Interviewer: A phenylalanine stands out from one strand of our target, a bacterial TonB C-terminal domain-containing protein. The target reads: MLRHPDIQYFVLLKRVFKTTFDPIGALRAAFTNNQITRGSVETVLGVTLDAKGNLAELFVFKSSGISEYDQETLRTIRASAPFSTPPQKLLDAEGVIRMSWTFTVYL

The starting nanobody, numbered sequentially, reads: QVQLVESGGGPVEAGGSLRLSCAASGRTSSTYAMAWFRQAPGKEREFLSVLFWSSGETSIADSVKGRFTMSRDPAKITVYLQMNGLKPEDTAVYYCAALRLGLGGLGPFRFGLFDWGQGTQVTVSS

Predicted starting complex, target first:
């Protein structure tokens, strides 16, 4: 379990995603193509940052089933890089932080 | 933290089968999902399959659908990857991962942390 000082780093990342993420075009396209079948759309990404905050790995852990939505979540991560330097204590033995980030839109 | 130990890799002839195991230990009660990945030399880590622990639901990547299946032993915190019809292009280090969700509410952006195993080598000879 992370302690409250460690959470501030993730809050910083969340703020960048909030200002960068723009799913409206993907959702309109999905609606037009009858792809929306649930009350929400959700993608889970794997995100690894190095000790300087550079993006080291990015992959889709769980697809939303809507390709354009997944692509927008990936674009958001790439466009937000480089990130703020992670606190030393969040780095693993390989000098990286390995996270997931879940992007959910409720409909 | 969750410690993950993969086993069951090794050399195998093309067309053969292997069953990989991943045993989890430590603080396993917060595990949301477990997954298999592989990394071939000079390539990026590739997602293969995921199992959501609570439901037992699985999903598998299109590239290995029909040949690979993922399952679990609910009596232990252990997942398996059954690999059939192996090809030389399946040669890689196979990794197990566990995802633990971090603090967060219902907001549109939630984080989690991955724990990774050391990997097990699979080598498929032609």
């Amino acid at each position: 379990m992370l302690r409250h000082p460690d959470i501030q780093y993730f809050v910083l990342l969340k703020r960048v995603f909030k200002t960068t993420f723009d799913p409206i075009g993907a959702l309109r396209a999905a609606f037009t193509n009858n792809q929306i079948t649930r009350g929400s759309v959700e993608t889970v990404l794997g995100v690894t940052l190095d000790a300087k905050g550079n993006l080291a790995e990015l992959f889709v852990f769980k697809s939303s089933g809507i390709s354009e939505y997944d692509q927008e979540t990936l674009r958001t991560i790439r466009a937000s890089a480089p990130f703020s330097t992670p606190p030393q204590k969040l780095l693993d033995a390989e000098g990286v932080i390995r996270m997931s980030w879940t992007f959910t839109v409720y409909l | 933290q969750v410690q993950l130990v993969e086993s069951g890799g090794g050399p195998v002839e093309a067309g053969g089968s292997l069953r990989l195991s991943c045993a989890a230990s430590g603080r396993t009660s917060s595990t949301y999902a477990m997954a298999w990945f592989r990394q071939a030399p000079g390539k990026e880590r590739e997602f293969l399959s995921v199992l959501f622990w609570s439901s037992g639901e699985t999903s598998i990547a299109d590239s290995v659908k029909g040949r690979f299946t993922m399952s679990r032993d609910p009596a232990k915190i252990t997942v398996y990857l059954q690999m059939n019809g192996l090809k030389p292009e399946d040669t890689a280090v196979y990794y197990c991962a566990a995802l633990r969700l971090g603090l967060g509410g219902l907001g549109p952006f939630r984080f989690g942390l991955f724990d990774w195993g050391q990997g097990t080598q699979v080598t498929v000879s032609s």

What meets that ring?

Designer: Target Phe61 is surrounded by binder Ala33, Ala35, Val50, Leu99 and Phe114. The binder's CDR3 also pairs with a target strand and reaches a helix. Every structure and binding change here comes from computation, not measurement.

Interviewer: Against this starting baseline, would the CDR3 mutant p.Phe114Ala bind weaker or stronger?

Designer: Much weaker, by prediction. Phe114 rests on target Phe61, Arg98, Met99 and Ser100, with a backbone hydrogen bond to Arg98. Alanine yields no reliable pose, presumably because a methyl cannot fill that space.

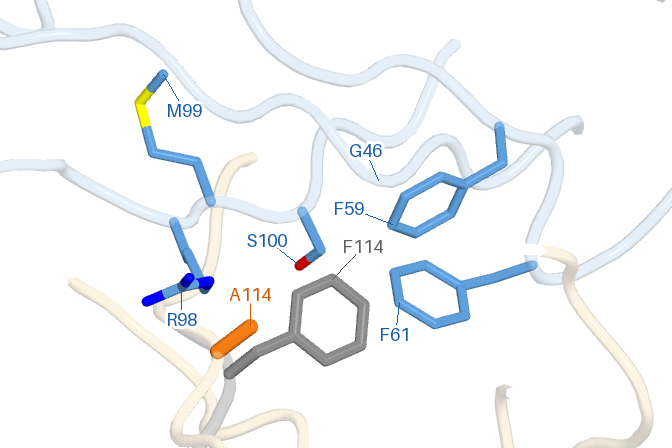
The swap p.Phe114Ala near target Phe61 and Arg98, with the old side chain gray, the new orange and target residues blue. These views use one predicted model apiece and draw its polar contacts as dashes; only those that persist from model to model count as bonds in the text.

Interviewer: After p.Gly112Tyr, also in CDR3, how well does it bind?

Designer: Less well, the model predicts. Tyrosine lies against target Ser100 and keeps the backbone pairing, but glycine's additional hydrogen bond there disappears. A new salt bridge from binder Glu57 to target Lys62 apparently doesn't compensate.

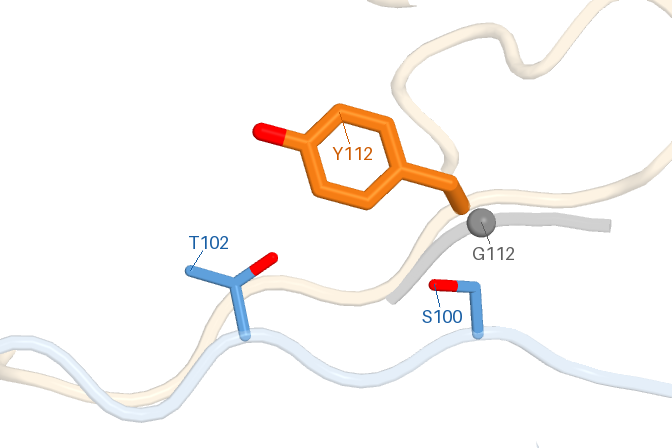
The swap p.Gly112Tyr beside target Ser100 and Thr102.

Interviewer: Is complex formation favoured or disfavoured by p.Ala35Ile in CDR1?

Designer: Strongly disfavoured, as computed. Ala35 sits against target Phe61, and isoleucine leaves no dependable pose. Its branched side chain probably crowds the ring.

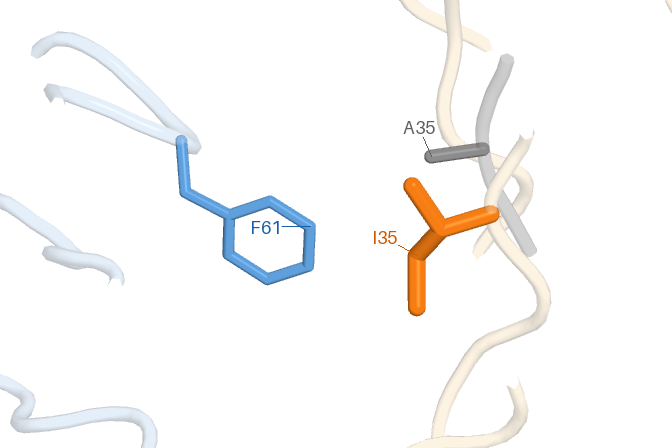
The swap p.Ala35Ile beside target Phe61.

Interviewer: Would p.Ala35Ser with p.Gly112Ser bind weaker or stronger?

Designer: Weaker is the prediction. Ser35 only grazes target Phe61, and Ser112, like tyrosine, loses the additional bond to target Ser100. Binder Leu113 gains target Ile97, while binder Phe109 leaves target Lys14. Either swap could be responsible.

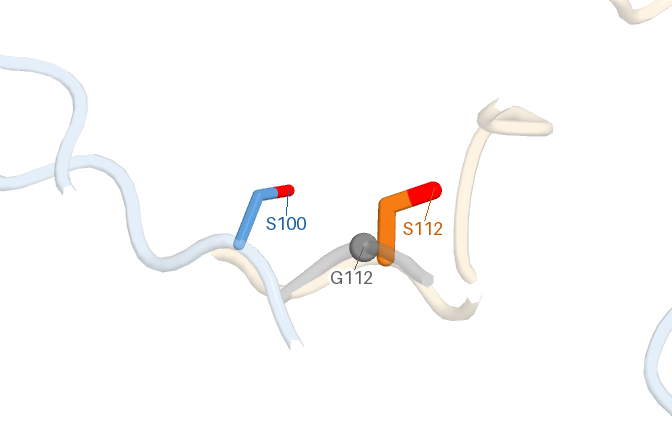
The swap p.Gly112Ser beside target Ser100.

Interviewer: How well does it bind after p.Ala35Met?

Designer: Far less well, by prediction. Alanine's contact with target Phe61 gives way to an uncertain pose. Methionine is flexible and unbranched, so bulk itself looks like the problem.

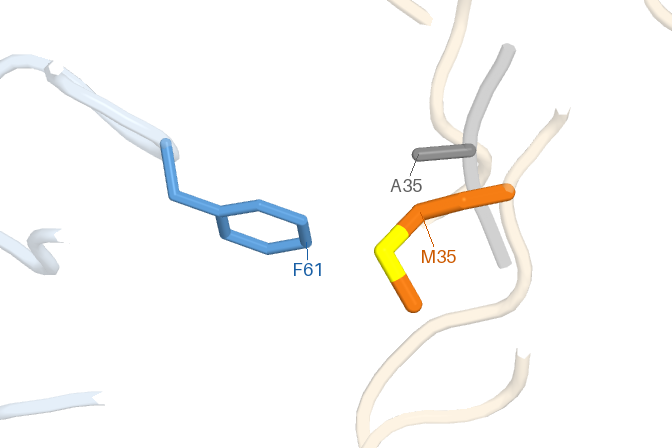
The swap p.Ala35Met beside target Phe61.

Interviewer: Do p.Gly105Phe, p.Leu106Pro and p.Arg110Gly, together in CDR3, favour or disfavour the complex?

Designer: They're predicted to favour it, and become the baseline. Positions 105 and 106 previously had no stable contact. Now Phe105 covers target Phe10, Val11 and Lys14 on the helix, plus Trp101, while Pro106 brushes Lys14. Gly110 gives up arginine's salt bridge to target Glu42 and packing on target Thr102, but keeps the backbone bond to Thr102. Burying a greasy patch plausibly outweighs those losses, though no swap is isolated.

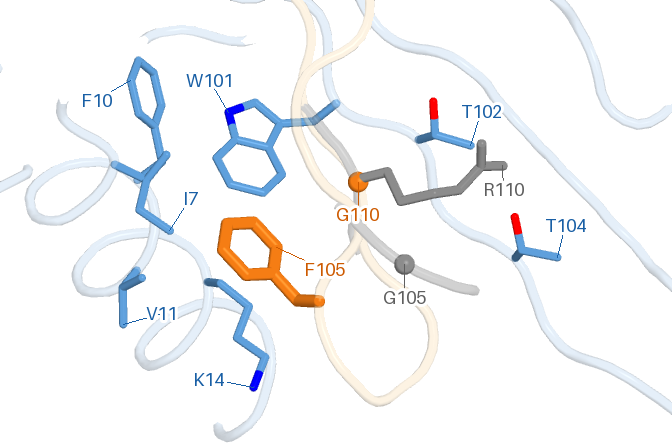
The swaps p.Arg110Gly and p.Gly105Phe with target Phe10, Val11, Lys14, Trp101 and Thr102.

Interviewer: Would p.Arg27His in CDR1 plus p.Leu103Phe in CDR3 bind weaker or stronger than that?

Designer: Weaker, the model says. Neither original residue holds the target; His27 stays detached and Phe103 merely skims target Leu2. The contacts don't explain the decline.

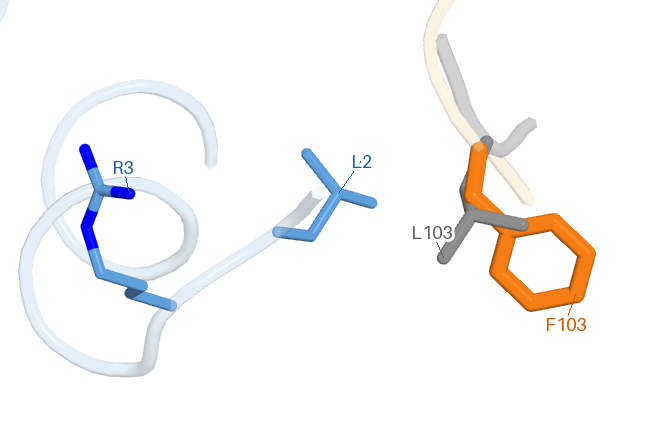
The swap p.Leu103Phe near target Leu2 and Arg3.

Interviewer: And how does it bind after p.Leu101Pro with p.Phe105Gly, both in CDR3?

Designer: Much less well, as modelled, with no trustworthy pose. Binder Leu101 only brushed target Ser100, whereas Phe105 covered the helix patch. Losing that ring may hurt, but the starting design docked with glycine there, so proline might also distort the loop.

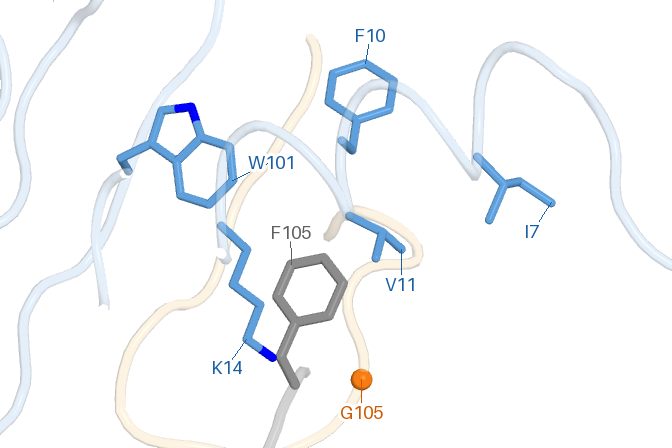
The swap p.Phe105Gly facing target Phe10, Val11, Lys14 and Trp101.

Interviewer: Is the complex favoured by p.Phe52Ile in CDR2 together with p.Phe114Leu?

Designer: It's heavily disfavoured in the prediction. Phe52 lay against target Phe61 and Lys62; isoleucine scarcely reaches Lys62. Leu114 keeps target Phe61, Arg98 and Met99 and bonds to Arg98's backbone, but loses Ser100. Contacts shift elsewhere too, with binder Leu103 and Phe105 reaching target Ile7. Aliphatic side chains may fit less snugly than the rings, though I can't apportion the loss.

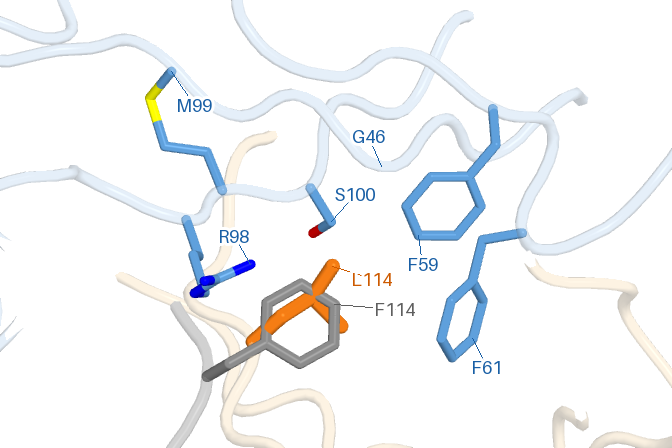
The swap p.Phe114Leu among target Phe61, Arg98, Met99 and Ser100.

Interviewer: Weaker or stronger with p.Ser30Gln in CDR1, p.Leu113Ser and p.Phe114Met?

Designer: Predicted to be far weaker, without a credible pose. Ser30 had no lasting contact, but Leu113 touched target Phe10 and Phe114 lay between target Phe61 and the paired strand. Disturbing those neighbouring hydrophobic contacts is the likelier cause.

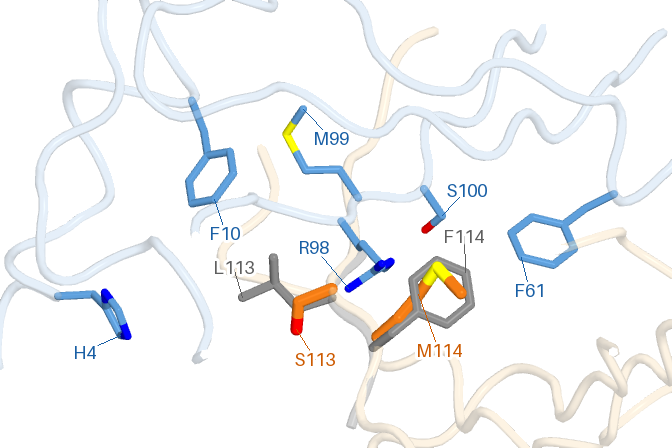
The swaps p.Phe114Met and p.Leu113Ser near target Phe10, Phe61 and Met99.

Interviewer: How well does it bind after p.Leu103Gly and p.Leu113Phe?

Designer: Better, by prediction, so both enter the baseline. Binder position 103 has no firm contact either way. Phe113 keeps target Phe10 and adds Leu2. Binder Phe37 and Ala97 gain target Phe61, and Phe114 gains target Gly46. Binder Phe47 leaves target Phe59, and binder Arg45 withdraws from the similarly charged target Arg98. Wider hydrophobic cover and less repulsion could both help, but the swaps share the credit.

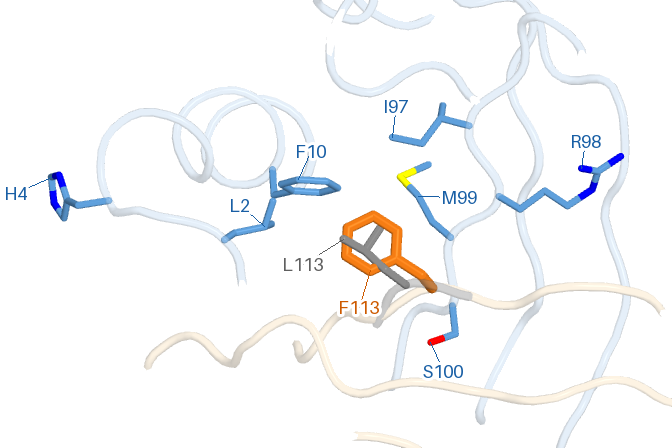
The swap p.Leu113Phe near target Leu2 and Phe10.

Interviewer: Do the CDR3 swaps p.Pro108Gly, p.Phe109Met and p.Phe114Asp favour or disfavour the complex?

Designer: The model sharply disfavours it and finds no convincing pose. Pro108 bonded to target Thr104 through the backbone, and Phe109 nestled among target Lys14, Phe17, Lys18, Phe21 and Phe103. Glycine may loosen the loop, methionine lacks the flat ring, and aspartate puts charge in Phe114's largely nonpolar seat. Any could contribute.

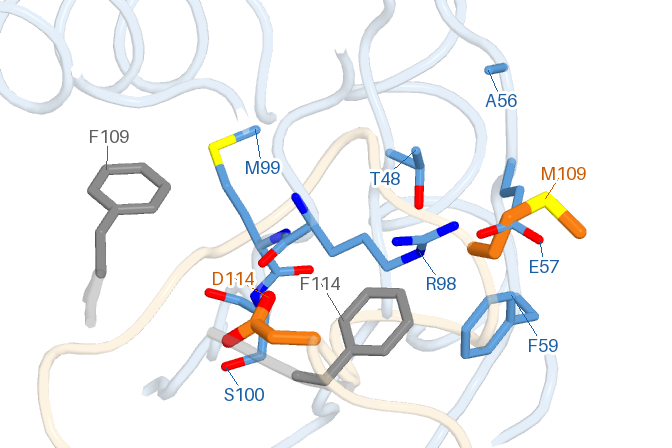
The swaps p.Phe109Met and p.Phe114Asp, overlaid on the earlier design's pose, with target Phe59, Arg98 and Met99.

Interviewer: Would p.Leu101Lys bind weaker or stronger?

Designer: Stronger, as computed, and it joins the baseline. Neither leucine nor lysine contacts the target consistently here, so the interface offers no explanation. Perhaps a polar side chain suits this part of the loop.

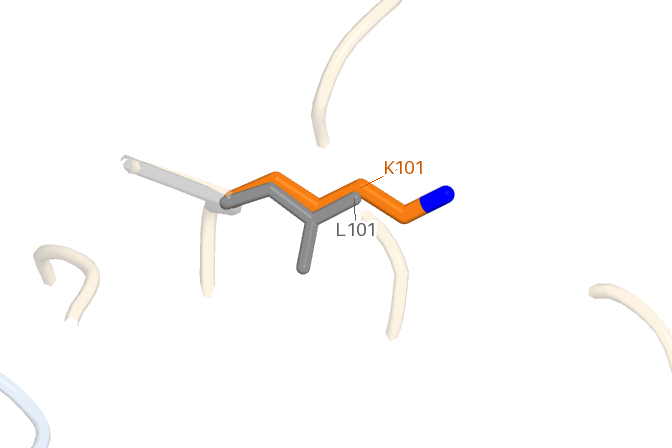
The swap p.Leu101Lys, with no target residue near enough to draw.

Interviewer: How well does it bind after p.Phe109Leu, p.Phe113Thr and p.Phe114Ala?

Designer: The prediction is far poorer binding and no settled pose. These rings covered target Phe17 and Phe21, Leu2 and Phe10, and Phe59 and Phe61, respectively. Alanine at 114 was already damaging alone, so this says little about the other swaps.

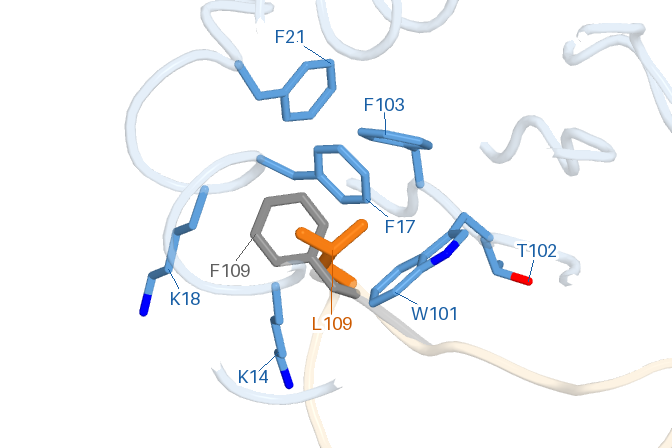
The swap p.Phe109Leu near target Lys14, Phe17, Lys18, Phe21 and Phe103.

Interviewer: On this baseline, is the complex favoured or disfavoured by p.Ala35Met?

Designer: Strongly disfavoured again, in the model. Ala35 still meets target Phe61, and methionine leaves the pose unresolved. The CDR3 changes apparently make no extra room here.

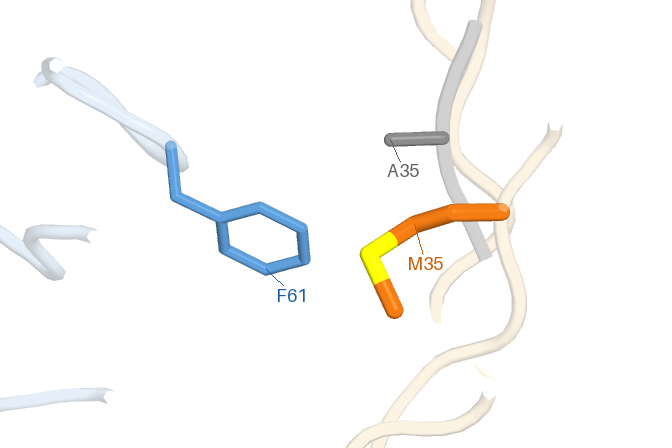
The swap p.Ala35Met next to target Phe61.

Interviewer: Would p.Lys101His bind weaker or stronger?

Designer: Neither; the prediction is roughly equal, so lysine stays. Both lack persistent target contact, suggesting that lysine's full positive charge isn't essential.

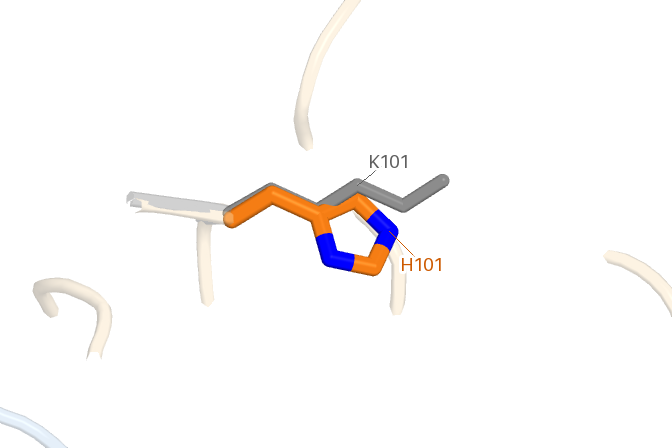
The swap p.Lys101His, with no target residue within drawing range.

Interviewer: Which design comes out best overall?

Designer: The one carrying p.Leu101Lys, p.Leu103Gly, p.Gly105Phe, p.Leu106Pro, p.Arg110Gly and p.Leu113Phe. It's predicted to bind far better than the start, with a confidently modelled interface. It reads: QVQLVESGGGPVEAGGSLRLSCAASGRTSSTYAMAWFRQAPGKEREFLSVLFWSSGETSIADSVKGRFTMSRDPAKITVYLQMNGLKPEDTAVYYCAALRKGGGFPGPFGFGFFDWGQGTQVTVSS

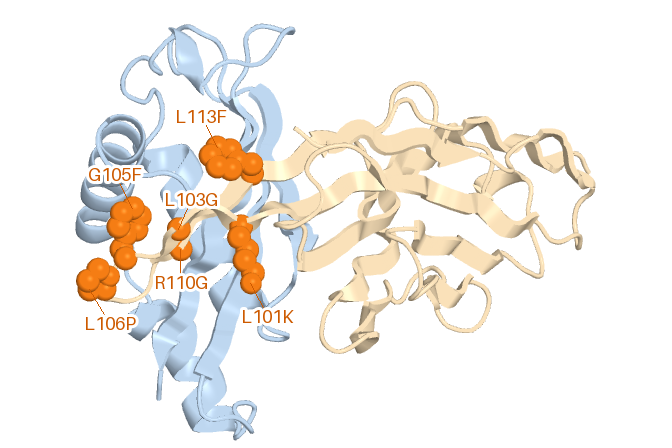
The whole final complex, target pale blue and binder pale orange, with side chains that differ from the start as orange spheres.

Interviewer: So what does this target want from a binder?

Designer: The predictions favour a CDR3 that pairs backbone to backbone with target Arg98, Ser100, Thr102 and Thr104, through binder positions 114, 112, 110 and 108. Glycine suits 112, while the salt bridge from 110 seems dispensable.

Around that pairing they favour aromatic cover. Binder Phe105, Phe109, Phe111 and Phe113 spread over the hydrophobic face that includes target Leu2, Phe10, Phe17 and Trp101, though their individual contributions aren't isolated. Binder Phe114 and framework Phe37 meet target Phe59 and Phe61, with little Ala35 leaving the Phe61 ring room. Away from the contacts, lysine or histidine suits binder position 101.

The predictions argue against bulk at binder positions 35 and 112, and above all against giving up the ring at 114: every mutant lacking it fares far worse.